# Mutating an antibody Fv against a DoxX family protein

The target is a DoxX family protein from Actinomycetes: MSSHTAFPTDKISIAGTGLAIVGASHFVAPQAFAPITSPLFPDNTRAWTLRNGGAETAIGMALTDRRTRPIGWFGLAAYLGFLGFRALQAQR

The starting Fv, numbered sequentially along each chain: VH: QVQLQESGPGLVEPSGTLSLTCAVSGGSIDRYAWWTWVRQTPGTGLEWIGEIRYSGKTNYNPSLKSRVTISVDKSKNQFSLKLSSVIAADTAAYYCARFDQTTQTFDYWGQGTLVTVSS VL: DIQMTQSPSSLSASVGDRVSITCRASQNIYTFLNWYQQKPGKAPKLLINAASTLQSGVPSRVSGSGSGTDFTLTISSLQSEDFATYYCQQIKNDPFTFGQGTKVEIK

Co-folded model of the target and the binder:
């Protein structure tokens, strides 16, 4: 049995995997995300549930692999900025 | 609990305008739902006509879009359907319903009202 | 438009029978599928949303399954109050389209 310290240094990979799982869950149980999605995307909640799931899956996967992690950070920042912009636009 | 009730003339002449109102009680027309019209005939079954939000934004069935107008009157807590240039095929039971954005379901329906287009 | 095809158009069954109604979508609708029961002279009543989530007050003998394009409503032990017409409805895209209905007759 080998004990490694990789897990403490790979906390971003764990978080990325978690985000990818949350993202993928949108395609299995999209209605579970409707309460979170509809306030930001009231006009097309179902389509945005699927789009957000795809984005979170891709960002999460990119964060998991060290080679793609910079792309994952840029993607996450852009996604959070977009959600923030939508929150400011929410009129309903 | 929310209740919906359709009202309007049960008989409309061909080429005229079908006009119905849905009164909402036990709750209000709010920002969290789409307020919807559906019709039903033995021949075509259930057909979604269109929907409106509190803001006034509408979505219509493309097959009816050129003839349909849905509007909301917030002060009366009502929304309405107008269908122009009616033909015999528009004879149907007309229902209003609420589409709840949280559950993504049509959770409350009116009892329906029959509208006949006489030839 | 997404076409919804139900089968059978009607069925007859005895109290206690297991019956299944199928609904096929013309394209992937994930689990954006609702099932309704309608009795004569009444508006449709929602039974199941999201393909499989049972609504409050609906007996546990009613269940739904499926995803993608193929969906099934099952009544595991038919009761006399289950005489009705059943409809599926997709809510993936406007216009929200319904299946043509399945009439269930109880003997």
């Amino acid at each position: 049995m080998s004990s490694h310290t990789a897990f403490p240094t790979d906390k971003i990979s764990i978080a990325g995997t978690g985000l990818a799982i949350v993202g993928a869950s949108h395609f299995v149980a999209p209605q579970a995300f409707a309460p979170i999605t509809s306030p930001l995307f009231p006009d097309n909640t179902r389509a945005w549930t699927l789009r957000n799931g795809g984005a979170e899956t891709a960002i999460g996967m990119a964060l998991t692999d060290r080679r793609t992690r910079p792309i994952g950070w840029f993607g996450l920042a852009a996604y959070l900025g977009f959600l923030g912009f939508r929150a400011l636009q929410a009129q309903r | 609990q929310v209740q919906l009730q359709e009202s309007g003339p049960g008989l409309v002449e061909p080429s005229g305008t079908l006009s119905l109102t849905c009164a909402v009680s036990g709750g209000s027309i709010d920002r969290y739902a789409w307020w919807t019209w559906v019709r039903q005939t033995p021949g075509t079954g259930l057909e979604w006509i269109g929907e409106i939000r509190y803001s006034g934004k509408t979505n219509y069935n493309p097959s009816l879009k050129s003839r349909v107008t849905i509007s909301v009157d917030k002060s009366k807590n009502q929304f309405s359907l107008k269908l122009s240039s009616v033909i015999a095929a528009d004879t149907a039971a007309y229902y209003c319903a609420r589409f709840d954005q949280t559950t993504q379901t049509f959770d409350y329906w009116g009892q329906g009202t029959l509208v006949t287009v006489s030839s | 438009d997404i076409q919804m095809t139900q089968s059978p158009s009607s069925l007859s069954a005895s109290v206690g029978d297991r019956v299944s109604i199928t609904c096929r979508a013309s394209q992937n609708i994930y689990t954006f599928l609702n099932w309704y029961q309608q009795k004569p002279g009444k508006a449709p009543k929602l039974l199941i949303n999201a393909a499989s989530t049972l609504q409050s007050g609906v007996p546990s003998r009613v269940s739904g399954s499926g995803s993608g394009t193929d969906f099934t409503l099952t009544i595991s032990s038919l009761q006399s109050e289950d005489f009705a017409t059943y409809y599926c409805q997709q809510i993936k895209n406007d216009p929200f389209t319904f299946g043509q209905g399945t009439k269930v007759e109880i003997k």

All structures and effects described here are model predictions, and none has been tested experimentally.

## Step 1: heavy-chain Q104→E

Checked in silico, heavy-chain Q104→E in CDR-H3 looks like an upgrade in predicted binding. Glutamine lies against target A34 and R46 and hydrogen-bonds to R46. Glutamate, similar in shape but negatively charged, turns that bond into a salt bridge, which probably explains the gain. It also reaches target Q31, whose hydrogen bonding shifts from light-chain A50 to light-chain T31. This variant becomes the template, the best design so far, on which the next mutation is made.

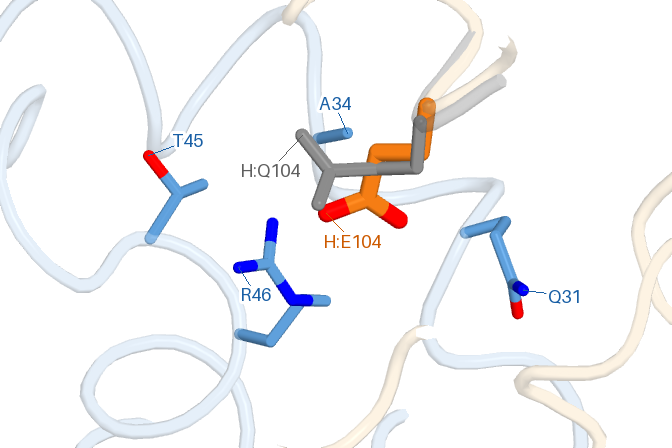
Heavy-chain Q104→E, with the old side chain in gray, the new one in orange, and target Q31, A34, T45 and R46 in blue. Dashes in these pictures mark polar contacts in a single prediction; the discussion ignores those that don't recur across predictions.

## Step 2: light-chain F96→W

For light-chain F96→W in CDR-L3, predicted binding decreases. Both rings rest against target R46, so the contacts do not explain the loss, although the larger indole may fit less comfortably. The template keeps F96.

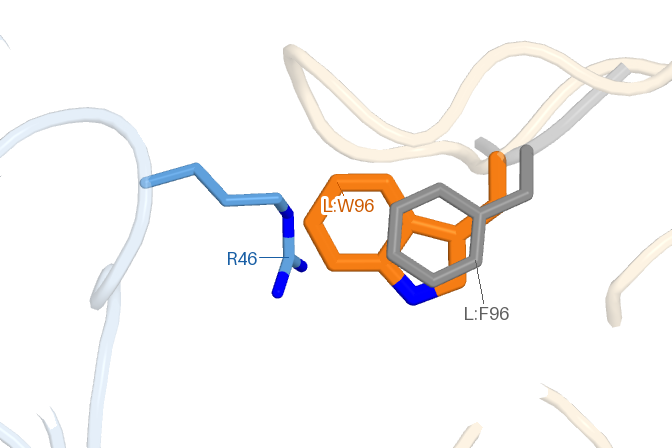
Light-chain F96→W beside target R46.

## Step 3: heavy-chain R53→S

Against the target, the heavy-chain R53→S form is predicted to perform better than the template. This CDR-H2 arginine touches target P42 and forms a salt bridge with D43, whereas serine makes no lasting contact. However, D43 gains a salt bridge from heavy-chain K57 and a hydrogen bond from heavy-chain N59. Removing the long side chain may let these neighbors engage. S53 is carried forward.

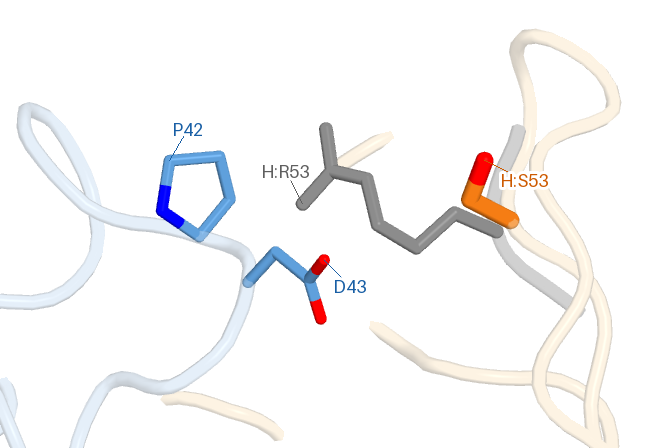
Heavy-chain R53→S with target P42 and D43.

## Step 4: heavy-chain R31→K

As I read the prediction, heavy-chain R31→K in CDR-H1 is a non-event for binding. Neither residue holds a contact with the target, and the positive charge is preserved. The template stays as it is.

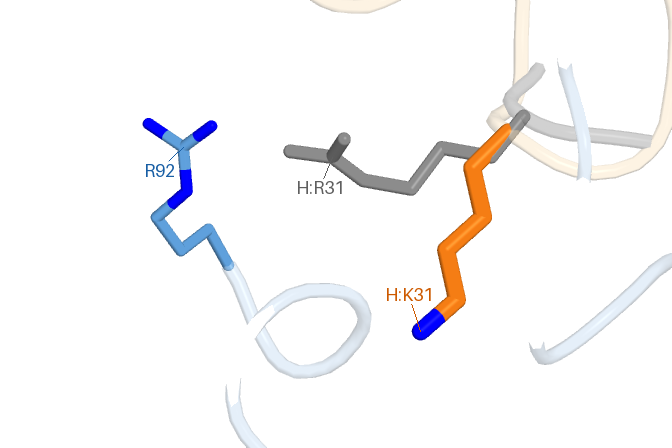
Heavy-chain R31→K, shown with target R92.

## Step 5: light-chain I91→L

Modelled in silico, light-chain I91→L in CDR-L3 looks like a downgrade. Both residues hydrogen-bond to target R46 through their backbone, so the contacts offer no clear cause. Moving the side-chain branch may disturb the packing that supports the loop. I91 stays.

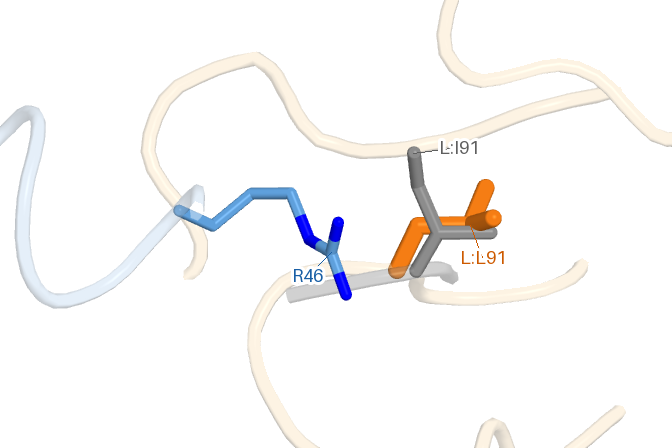
Light-chain I91→L near target R46.

## Step 6: heavy-chain F99→G

The computed change in binding for heavy-chain F99→G in CDR-H3 is a large decrease. In the template, the phenyl ring lies against target R46; with glycine, the Fv cannot be placed reliably on the target. Glycine removes the ring and adds flexibility, so both the contact and the loop's shape may suffer. F99 is retained.

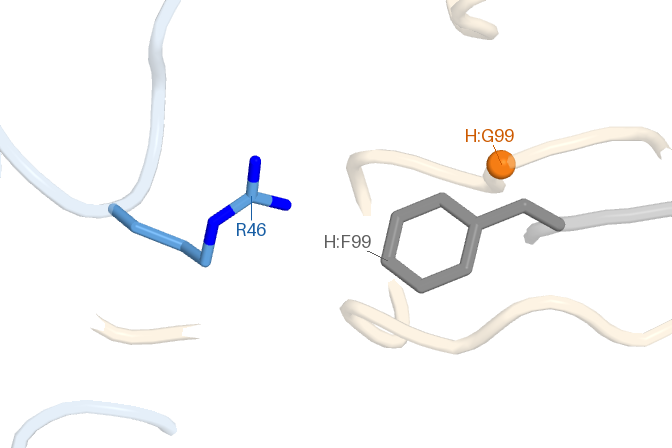
Heavy-chain F99→G beside target R46.

## Step 7: light-chain I91→V

The light-chain I91→V form is predicted to perform far worse than the template. Its backbone hydrogen bond to target R46 survives, but heavy-chain E104 loses its salt bridge to R46, and light-chain F32 loses contact with target L50. Since leucine also falls short, both the size and the branching of isoleucine may help position the surrounding residues. The template keeps I91.

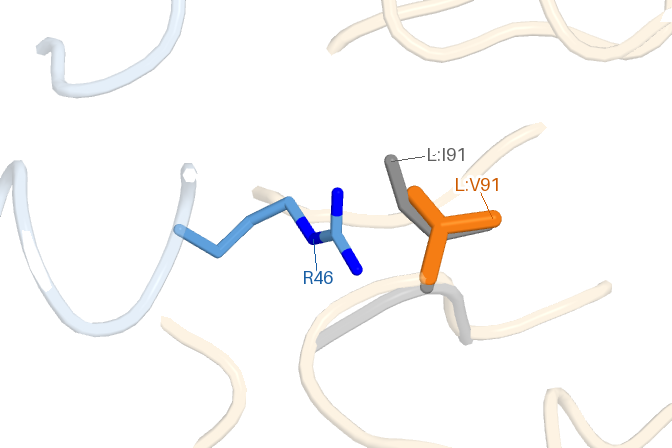
Light-chain I91→V near target R46.

## Step 8: light-chain F32→V

The way I see it, light-chain F32→V in CDR-L1 is a large loss for predicted binding. Phenylalanine spans target P30, Q31, R46 and L50, while the valine variant yields no dependable model of the complex. A short, branched side chain probably cannot cover this patch. The mutation is dropped.

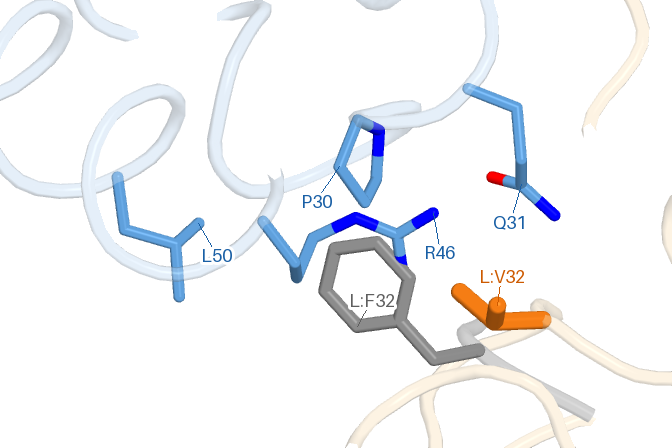
Light-chain F32→V with target P30, Q31, R46 and L50.

## Step 9: heavy-chain W34→K

Checked computationally, heavy-chain W34→K in CDR-H1 looks like a downgrade. Tryptophan lies against target P42 and D43 and hydrogen-bonds to the P42 backbone. Lysine keeps that bond and trades the packing for a salt bridge with D43. Elsewhere, heavy-chain N59 loses its hydrogen bond to target D43, heavy-chain F99 leaves R46 and light-chain F32 leaves L50, though light-chain I91 gains packing against R46. The new charge pair apparently cannot repay these losses, and W34 stays.

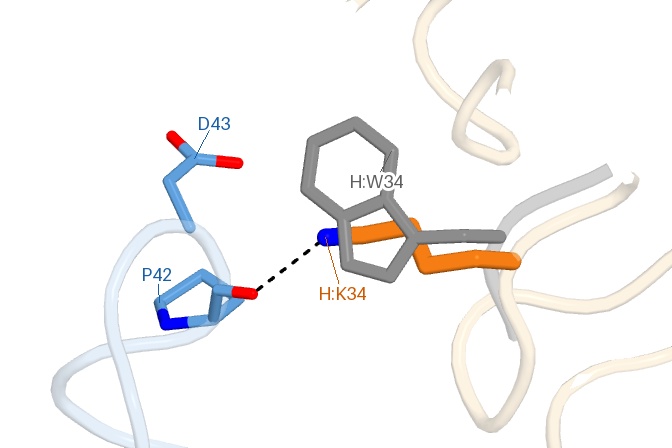
Heavy-chain W34→K with target P42 and D43.

## Step 10: heavy-chain K57→S

For heavy-chain K57→S in CDR-H2, predicted binding is essentially unchanged. Serine gives up the salt bridge to target D43 and supplies no replacement. That bridge therefore seems dispensable, which cautions against crediting it alone for the gain in step 3. The template keeps K57.

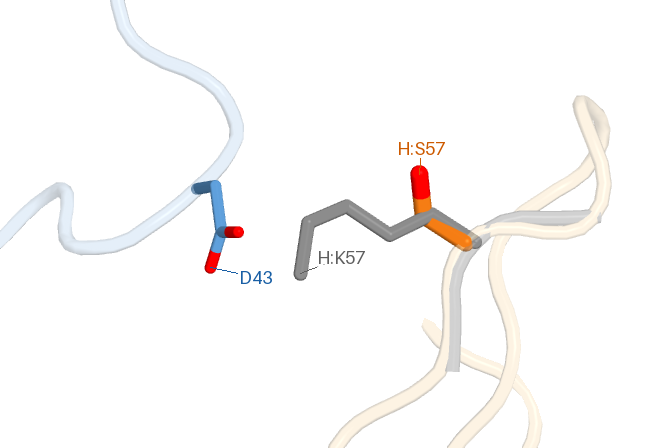
Heavy-chain K57→S near target D43.

## Step 11: light-chain T31→R

Against the target, the light-chain T31→R form is expected to perform far worse than the template. In this comparison, the CDR-L1 threonine only grazes target V28, P30 and Q31, and arginine brushes V28 and Q31. So small a contact change does not explain the drop, though added bulk or charge may be unwelcome here. T31 remains.

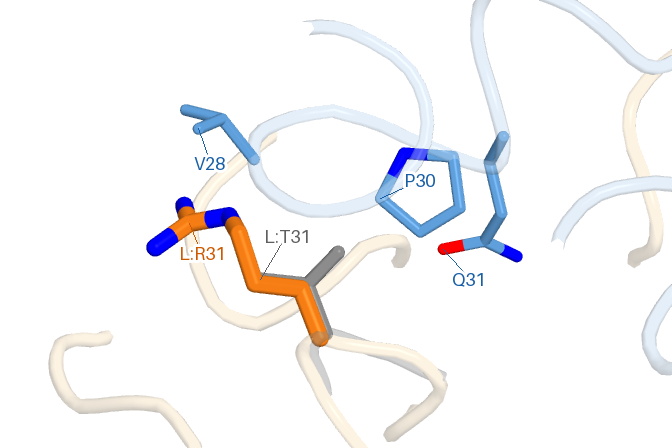
Light-chain T31→R with target V28, P30 and Q31.

## Step 12: heavy-chain E104→L

I read heavy-chain E104→L as a large loss for modelled binding. Leucine still touches target A34 and R46, but loses Q31 and cannot form the salt bridge. Heavy-chain N59 loses its bond to target D43 and heavy-chain F99 its packing against R46, while heavy-chain Q101 picks up target T45. Together with step 1, this suggests that the position needs negative charge. E104 is kept.

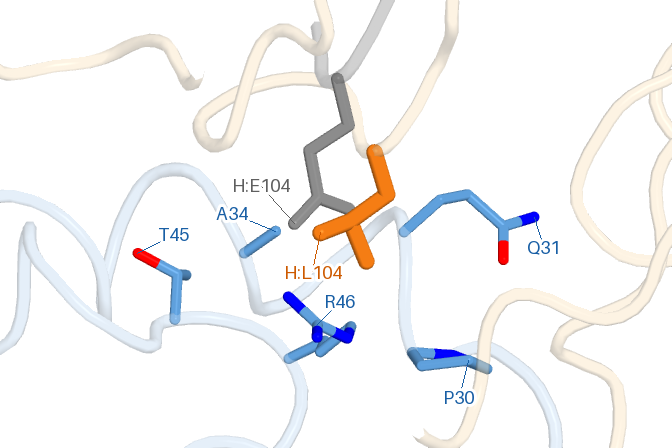
Heavy-chain E104→L with target P30, Q31, A34, T45 and R46.

## Step 13: light-chain F32→W

In silico, light-chain F32→W looks like an upgrade in predicted binding. Tryptophan preserves the contacts with target P30, Q31, R46 and L50 and extends to T49. Heavy-chain E104 loses its packing against R46 but holds the salt bridge. The broader ring probably covers this helical surface more fully. W32 joins the template.

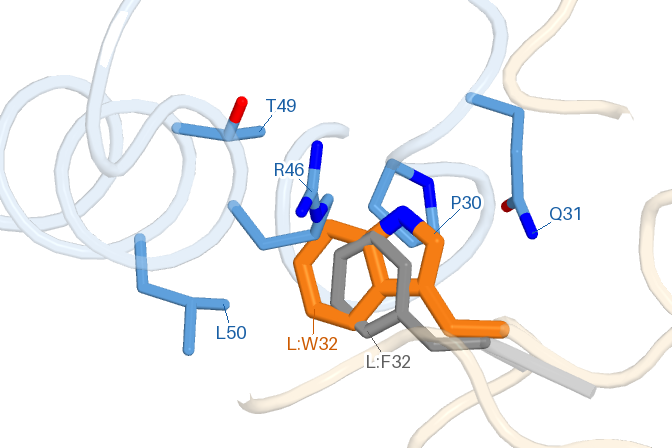
Light-chain F32→W with target P30, Q31, R46, T49 and L50.

## Step 14: light-chain W32→T

Predicted binding for light-chain W32→T decreases sharply. Where tryptophan stretches from target P30 and Q31 across to R46, T49 and L50, threonine leaves the complex without a trustworthy arrangement. Like valine, it is probably too small for the patch. W32 stays.

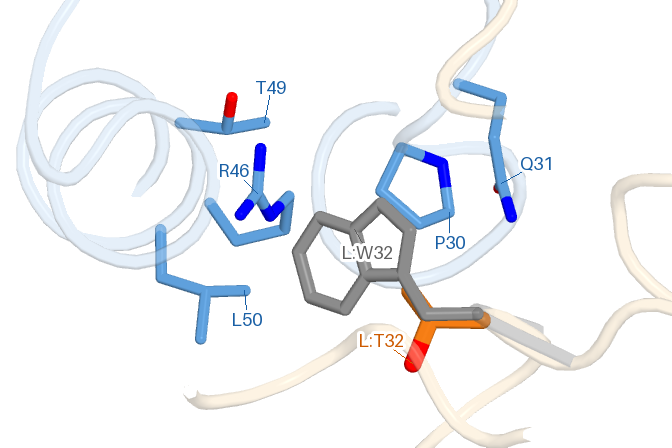
Light-chain W32→T, overlaid on the template's pose, with target P30, Q31, R46, T49 and L50.

## Step 15: light-chain W32→H

The light-chain W32→H form is computed to perform far worse than the template. Its placement on the target is too uncertain for a comparison of contacts. Histidine is aromatic, but smaller and more polar than phenylalanine or tryptophan, suggesting that this site needs a broad, hydrophobic ring. The template is unchanged.

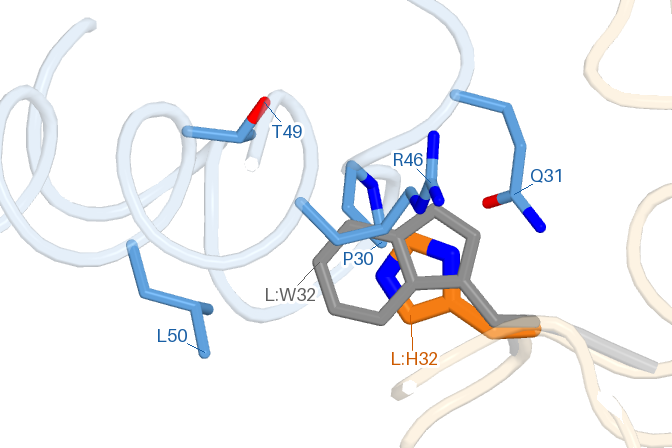
Light-chain W32→H, overlaid on the template's pose, with target P30, Q31, R46, T49 and L50.

## Step 16: light-chain K92→P

To my eye, light-chain K92→P in CDR-L3 is a loss for predicted binding. Lysine only skims target R46 and L50. Proline settles against R46, and heavy-chain K57 adds packing against target D43, so the contacts do not account for the result. Proline may strain the backbone next to light-chain I91. K92 is retained.

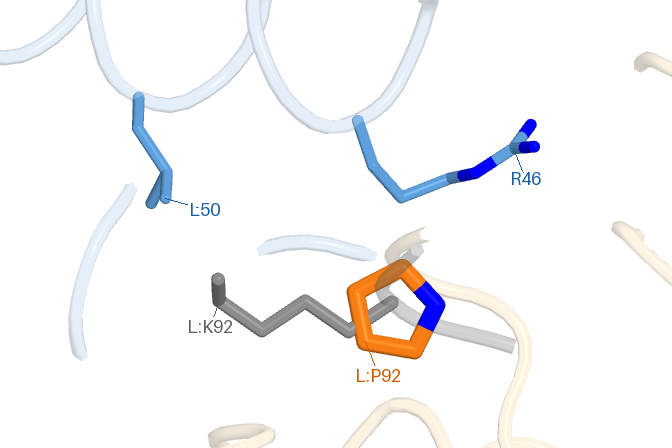
Light-chain K92→P with target R46 and L50.

## Step 17: heavy-chain W34→E

Modelled in silico, heavy-chain W34→E looks like a downgrade. Glutamate hardly reaches target P42, cannot donate tryptophan's hydrogen bond to its backbone, and may repel D43. Heavy-chain N59 loses its bond to D43, although heavy-chain K57 and E104 gain packing against target D43 and R46, respectively. With both charges faring worse here, the indole's packing seems important. W34 stays.

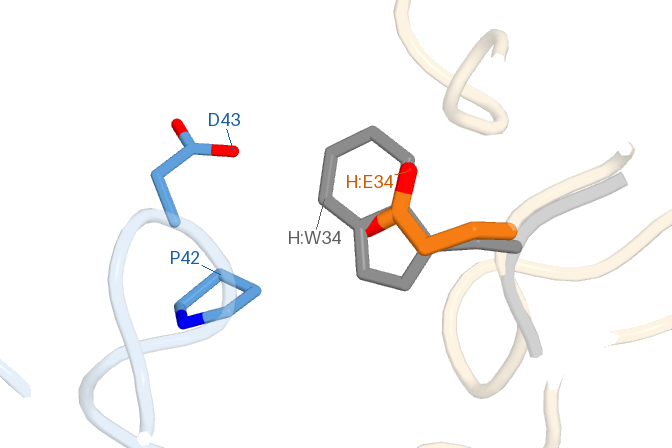
Heavy-chain W34→E with target P42 and D43.

## The resulting design

The best design combines heavy-chain R53→S and Q104→E with light-chain F32→W. It is predicted to bind far better than the starting Fv, and its interface is modelled with confidence.

Its sequence: VH: QVQLQESGPGLVEPSGTLSLTCAVSGGSIDRYAWWTWVRQTPGTGLEWIGEISYSGKTNYNPSLKSRVTISVDKSKNQFSLKLSSVIAADTAAYYCARFDQTTETFDYWGQGTLVTVSS VL: DIQMTQSPSSLSASVGDRVSITCRASQNIYTWLNWYQQKPGKAPKLLINAASTLQSGVPSRVSGSGSGTDFTLTISSLQSEDFATYYCQQIKNDPFTFGQGTKVEIK

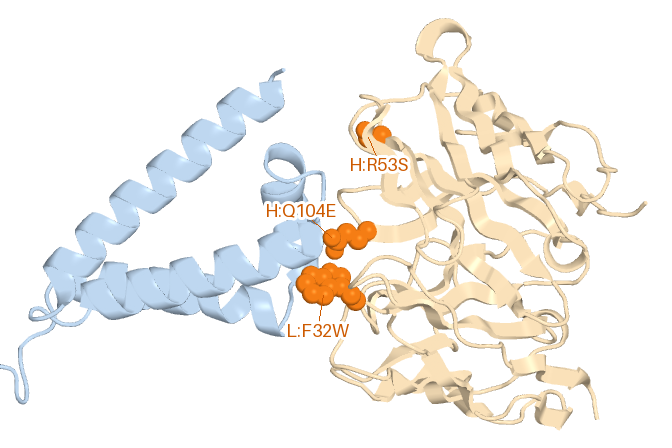
The whole complex, with the target in pale blue, the Fv in pale orange, and side chains that differ from the start as orange spheres.

## What this target wants

The predictions favor a binder that surrounds target R46 with a glutamate at heavy-chain 104, phenylalanines at heavy-chain 99 and light-chain 96, and the backbone of an isoleucine at light-chain 91. At light-chain 32 they favor a large aromatic residue, with tryptophan the best of those tried.

At the target's P42–D43 loop, they favor tryptophan at heavy-chain 34 and serine over arginine at heavy-chain 53, while the charge at heavy-chain 57 appears optional. Heavy-chain N59, Q101 and T102 and light-chain Y30 and A50 also contact the target, but their preferences are unexplored.

The predictions disfavor small or polar residues at light-chain 32, arginine at light-chain 31, leucine or valine at light-chain 91, proline at light-chain 92 and tryptophan at light-chain 96. On the heavy chain, they argue against a charged residue at 34, glycine at 99 and losing the negative charge at 104.